The target is a SnoaL-like domain-containing protein from Enterobacterales.

Target sequence: MNENPSIAVVLDALQRVVACSQHQPALIAELFSEDYRQQVDGKALDYAQFMQHMALLKQLTRSMALDIIAVAGQGEAVLTHHQVRVEKRDGGRSLVKVLAHFTVRDGKICACDELTQLLEGEHGDRDLGSRVSA

Starting binder sequence: SKEEQFRSIEEEMVRRADDPEERRKIRRTFRSFIRFVRELLAEAEEEDEAERRRKRRLFQAFYDVFQRQVESGNFVLIRTRRRRRRR

All structures and binding effects described here are computed predictions, and however plausible, none has been measured.

The first design makes the substitution V65I in the binder's third helix, where valine rests against the target's A72, Q74 and L79. Put simply, V65I is predicted to make this binder stick to the target far less tightly. Isoleucine keeps those neighbours and adds G73, but the binder's E39 loses its salt bridge to the target's K97, and its L58 leaves the target's D113. The extra bulk may nudge the binder out of position. The starting sequence remains the parent, the design on which the next substitution is made.

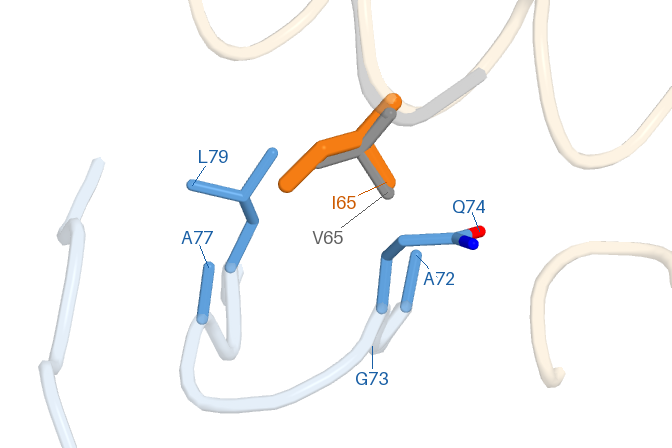
V65I beside the target's A72, G73, Q74 and L79, with the old side chain gray, the new one orange and target residues blue. Here and below, any dashes link polar atoms that lie close in one sampled model; only those that persist from model to model count as bonds in the text.

R79F replaces a binder loop arginine that only grazes the target's I68. With R79F, the binder may well bind just as before, by prediction. The ring settles against the target's V71, but this peripheral hydrophobic contact seems to add little, and the substitution is dropped.

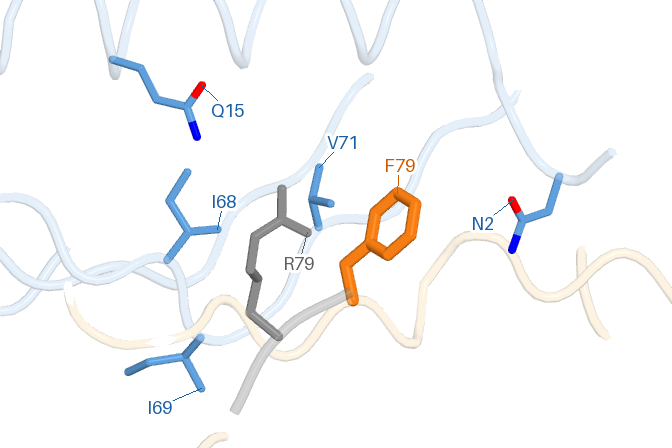
R79F near the target's I68, I69 and V71.

A61P changes an alanine in the binder's third helix that lies against the target's H101. The A61P variant is predicted to perform far worse than the parent, and no reliable complex emerges. Proline lacks the amide hydrogen needed for helical hydrogen bonding, so it probably distorts this contact helix.

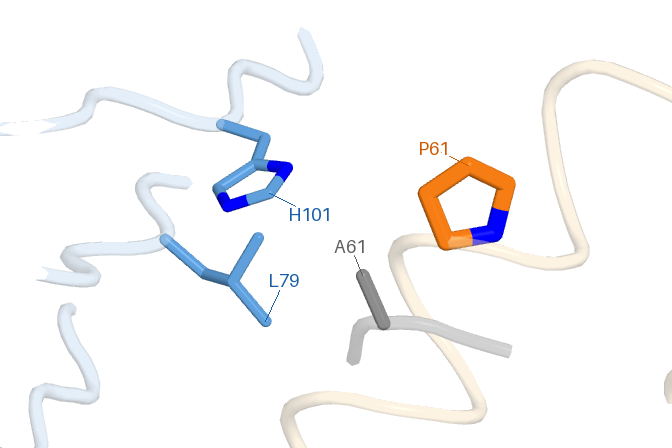
A61P with the target's L79 and H101.

In the binder's second helix, F36E replaces a ring that spans the target's H81, K97, V98, L99 and Q117. Relative to the parent, F36E makes the predicted interaction much weaker. The binder's placement becomes uncertain, likely because glutamate removes a broad nonpolar surface and puts a charge beside hydrophobic residues.

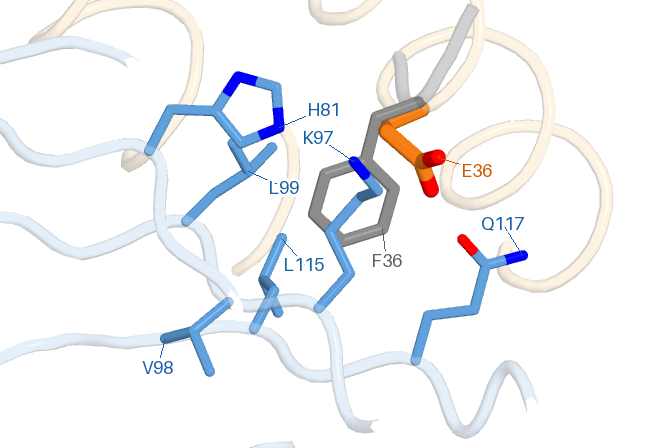
F36E facing the target's H81, K97, V98, L99 and Q117.

L58W alters a leucine in the binder's third helix that sits on the target's L99, D113 and L115. In short, L58W is expected to loosen the binder's hold greatly. No dependable binding arrangement is found, which suggests that the large, rigid indole cannot fit here.

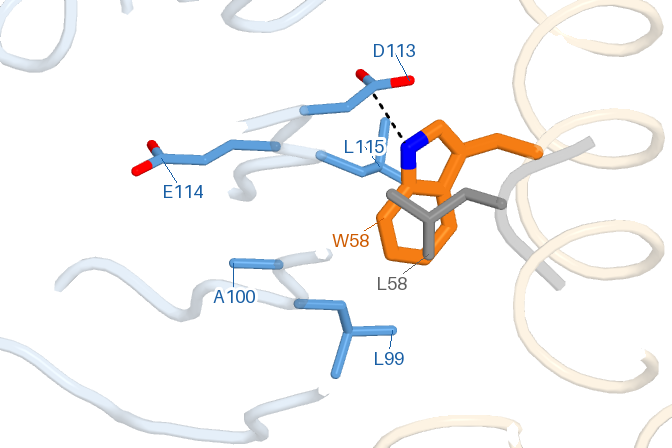
L58W with the target's L99, D113 and L115.

One helical turn along, F62G removes the binder ring that covers the target's L79, T80 and L99. With F62G, the modelled binder may well bind far less avidly. It has no convincing position on the target. Glycine presumably leaves a hydrophobic patch uncovered, and its flexibility may also weaken the helix.

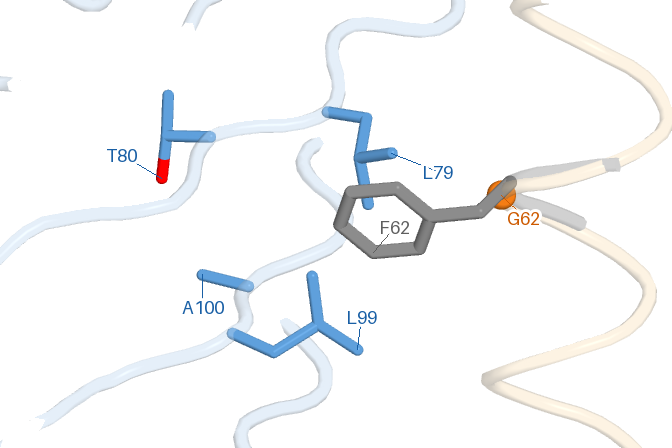
F62G opposite the target's L79, T80 and L99.

L40I swaps a leucine in the binder's second helix, in contact with the target's L99 and L115, for its isomer. Against the target, this variant is predicted to perform far worse than the parent. Isoleucine meets the target's Q117 instead of the two leucines. The binder's T80 picks up the target's I68, but binder residues F36, E39 and L58 lose V98, K97 and D113, respectively. Branching closer to the backbone appears to point the side chain away from its hydrophobic partners.

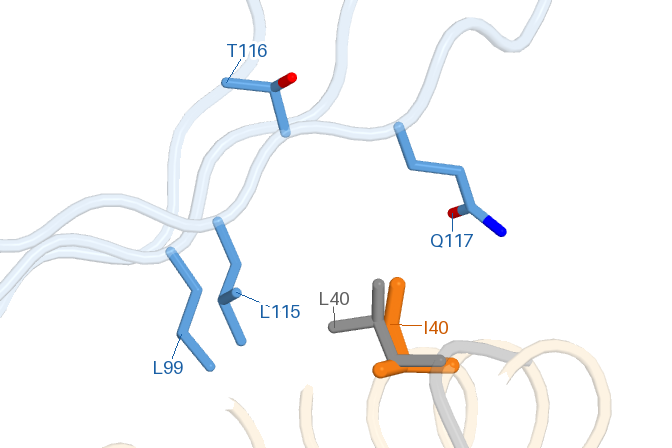
L40I among the target's L99, L115 and Q117.

F62L puts leucine in place of the binder phenylalanine over the target's L79, T80 and L99. Relative to the parent, the computed interaction is much weaker, and the complex cannot be modelled with confidence. Hydrophobicity alone seems insufficient, perhaps because the shorter, forked side chain cannot match the ring's reach.

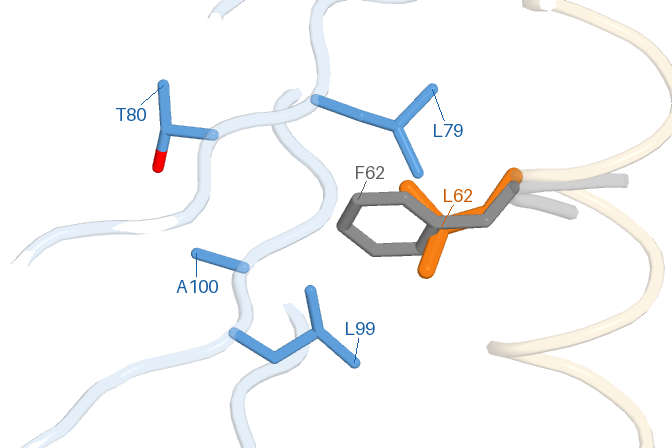
F62L with the target's L79, T80 and L99.

S32H changes a serine in the binder's second helix that lightly brushes the target's I69 and H81. Put simply, S32H is predicted to leave the binder sticking just as before. Histidine only skims H81, so this position probably lies at the rim of the interface. The parent keeps its serine.

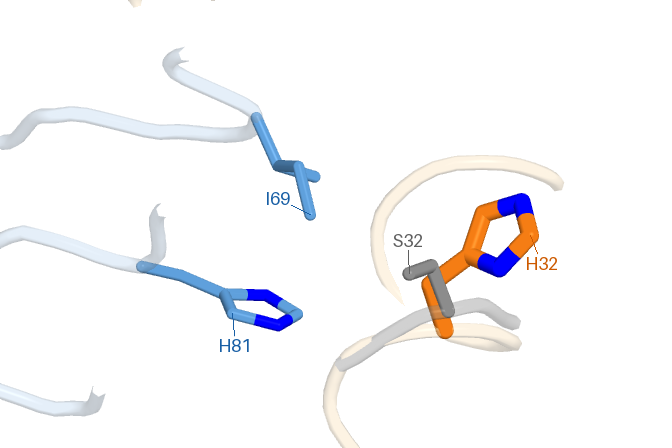
S32H near the target's I69 and H81.

F36I exchanges the binder ring lying across the target's H81, K97, V98, L99 and Q117 for an aliphatic side chain. With F36I, the binder is expected to bind far less avidly. No trustworthy pose results. Isoleucine is nonpolar, but its branched shape is likely a poor substitute for a flat ring, and it is less suited to a helix.

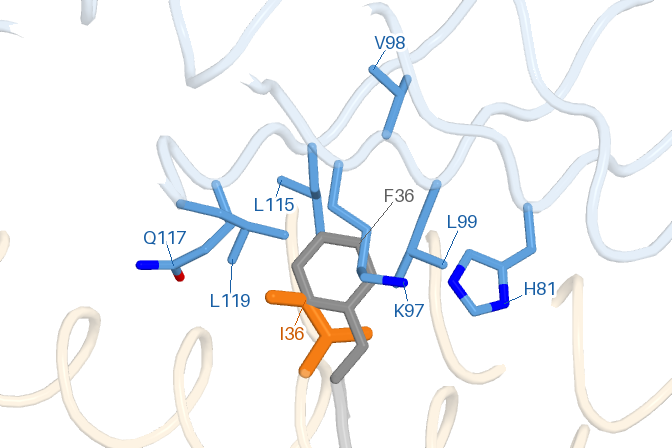
F36I facing the target's H81, K97, V98, L99 and Q117.

Q69N shortens a glutamine in the binder's third helix that just reaches the target's G73. The Q69N variant is predicted to perform better than the parent. Asparagine makes only glancing contact with the target's G73 and Q74, while the binder's V65 now also rests on G73. The shorter amide may let the helix sit closer, though such small changes do not fully explain the gain. This design becomes the parent.

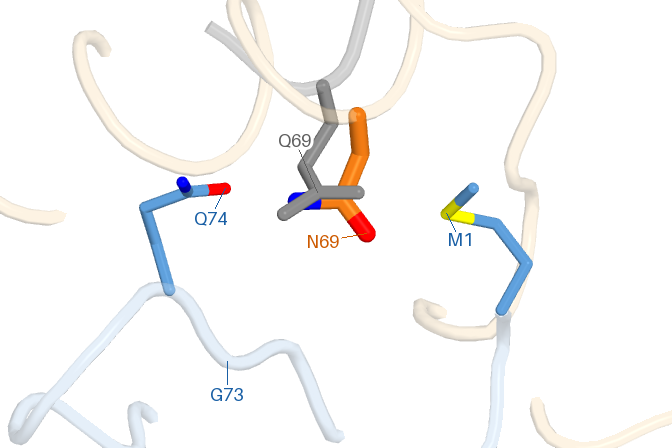
Q69N beside the target's G73 and Q74.

L40I is next made in the new parent, again replacing the binder leucine that contacts the target's L99 and L115. Relative to that parent, it makes the predicted interaction much weaker. Isoleucine scarcely reaches the target's L115. The binder's E39 trades its salt bridge with the target's K97 for a hydrogen bond to Q117, and its L58 gains H101, but its F36 slips off H81 and V98. A similar result in both backgrounds suggests that leucine's shape matters.

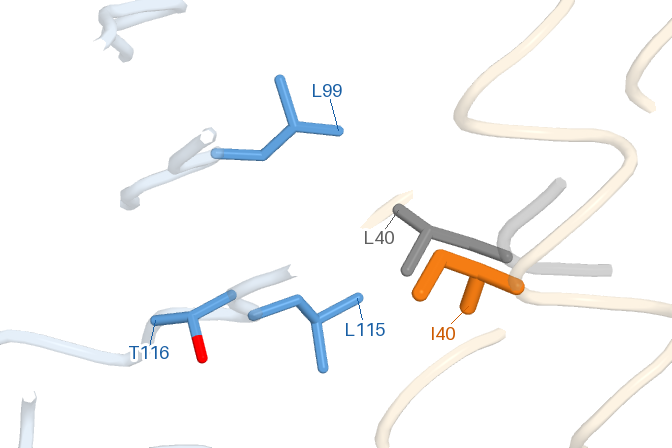
L40I in the Q69N background, with the target's L99 and L115.

L77I alters a binder loop leucine in faint contact with the target's A70, V71 and A72. In short, predicted binding is about as tight as before. Isoleucine only grazes the target's V71, while the binder's V76 leans on that same residue and its N69 hydrogen-bonds to the backbone of the target's G73. These additions bring no evident benefit, perhaps because the loop is adaptable, and L77I is not kept.

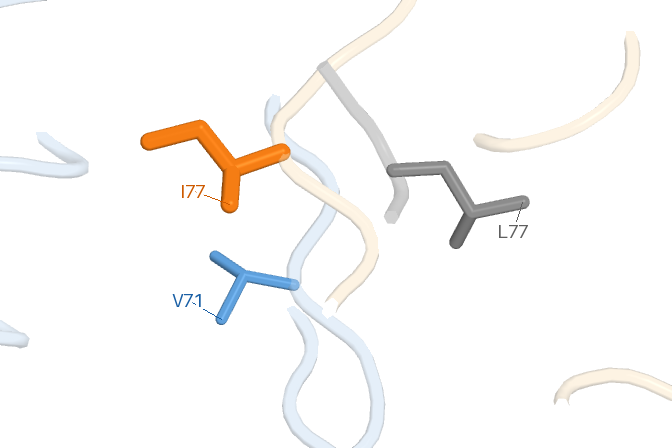
L77I near the target's V71, with the old binder laid onto the new pose.

L58M replaces the binder leucine that sits on the target's L99, D113 and L115. With L58M, the modelled binder may well bind more avidly. Methionine gives up L99 but lies along the target's A100, H101, D113, E114 and L115. Elsewhere, the binder's R79 gains the target's I68 and its F59 leaves L115. A slender, flexible chain can probably follow the target's strands where tryptophan could not fit. The parent now carries both Q69N and L58M.

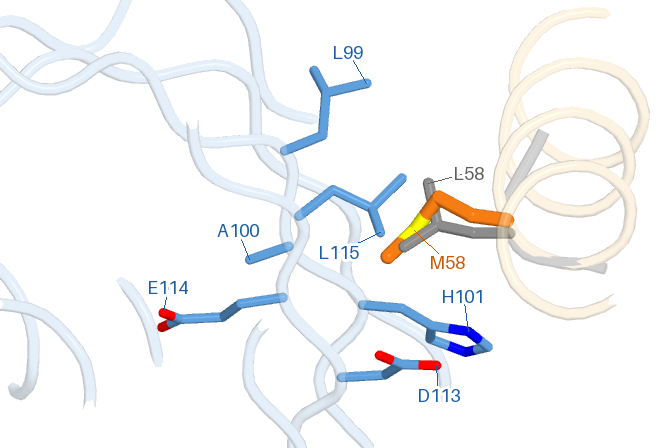
L58M with the target's L99, A100, H101, D113, E114 and L115.

F36A trims to a methyl group the binder ring that contacts the target's H81, K97, V98, L99 and Q117. Against the target, this variant is predicted to perform worse than the parent. Alanine retains only K97. The binder's S32 and E39 form hydrogen bonds to the target's K97 and Q117, respectively, but the E39 salt bridge and the hydrogen bond from the binder's E43 to Q117 disappear. The rearranged polar contacts apparently cannot make up for the missing ring.

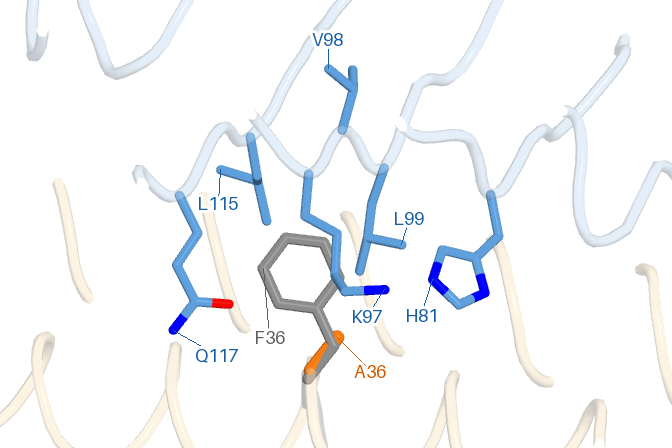
F36A opposite the target's H81, K97, V98, L99 and Q117.

F33L replaces another ring in the binder's second helix, this one resting on the target's H81 and L99. Relative to the parent, F33L makes the computed interaction weaker. Leucine holds H81 but loses L99, and the binder's R79 leaves the target's I68. The ring's extra length is probably needed to reach L99.

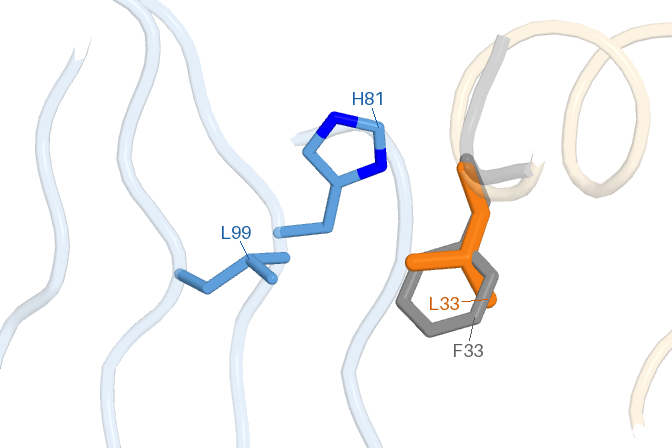
F33L with the target's H81 and L99.

F62M puts a flexible chain in place of the binder ring on the target's L79, T80 and L99. Put simply, F62M is predicted to make this binder stick less tightly. Methionine keeps L79 and L99 but misses T80. Nearby contacts shuffle, with the binder's F66 gaining the target's L79 while its F33 loses H81 and its V65 loses Q74. Methionine seems to supply some of the ring's reach without its breadth.

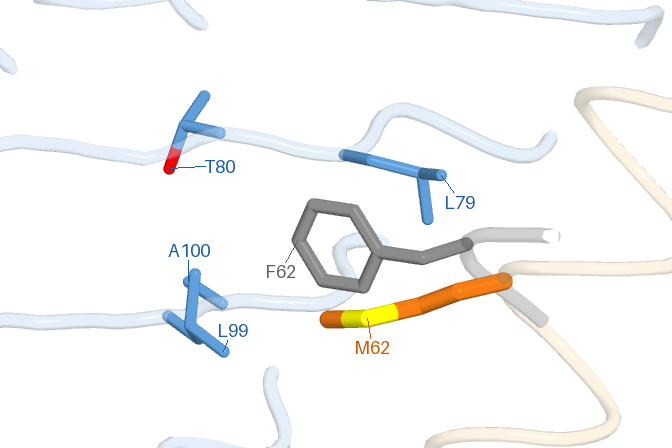
F62M facing the target's L79, T80 and L99.

T80M changes a binder loop threonine that has no consistent contact with the target. With T80M, the binder is expected to bind just as before. Methionine brushes the target's I68 and I69 while the binder's R79 comes away from I68, probably an even exchange at the edge of the interface. The parent is unchanged.

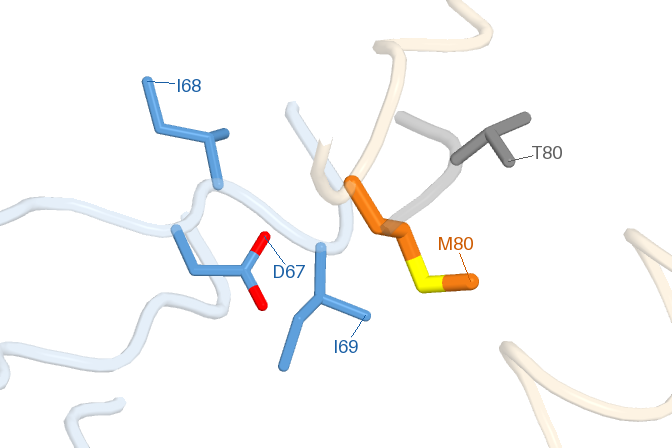
T80M near the target's D67, I68 and I69.

The best design overall combines Q69N and L58M. Its interface is modelled with confidence, and it is predicted to bind more tightly than the starting binder.

Final binder sequence: SKEEQFRSIEEEMVRRADDPEERRKIRRTFRSFIRFVRELLAEAEEEDEAERRRKRRMFQAFYDVFQRNVESGNFVLIRTRRRRRRR

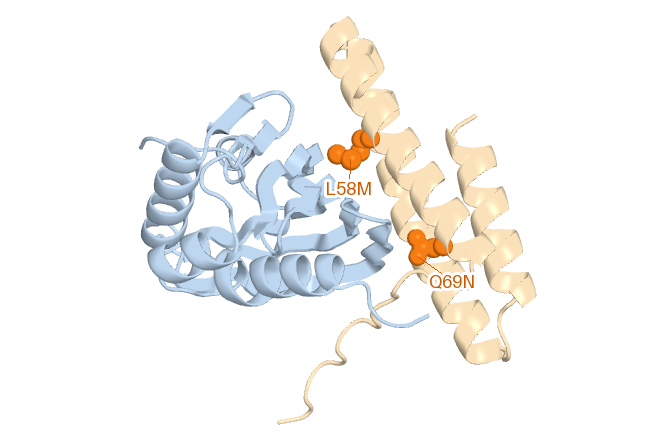
The final complex, with the target pale blue, the binder pale orange and the side chains changed by Q69N and L58M as orange spheres.

For this target, the predictions favor two binder helices that lay well-fitted nonpolar side chains across the strands around the target's L79, H81, L99 and L115. Phenylalanine is preferred at binder positions 33, 36 and 62, leucine at 40, flexible methionine at 58 and compact valine at 65. Asparagine is favored over glutamine at 69. Around this core, the best model retains a salt bridge from the binder's E39 to the target's K97 and a hydrogen bond from its E43 to the target's Q117.

The predictions argue against replacing the binder's three key rings with smaller, aliphatic or charged side chains, and against isoleucine at 40 or 65, tryptophan at 58 and proline at 61. Binder positions 32, 77, 79 and 80 tolerate the substitutions tried, but new contacts at these edges bring no clear gain in predicted binding.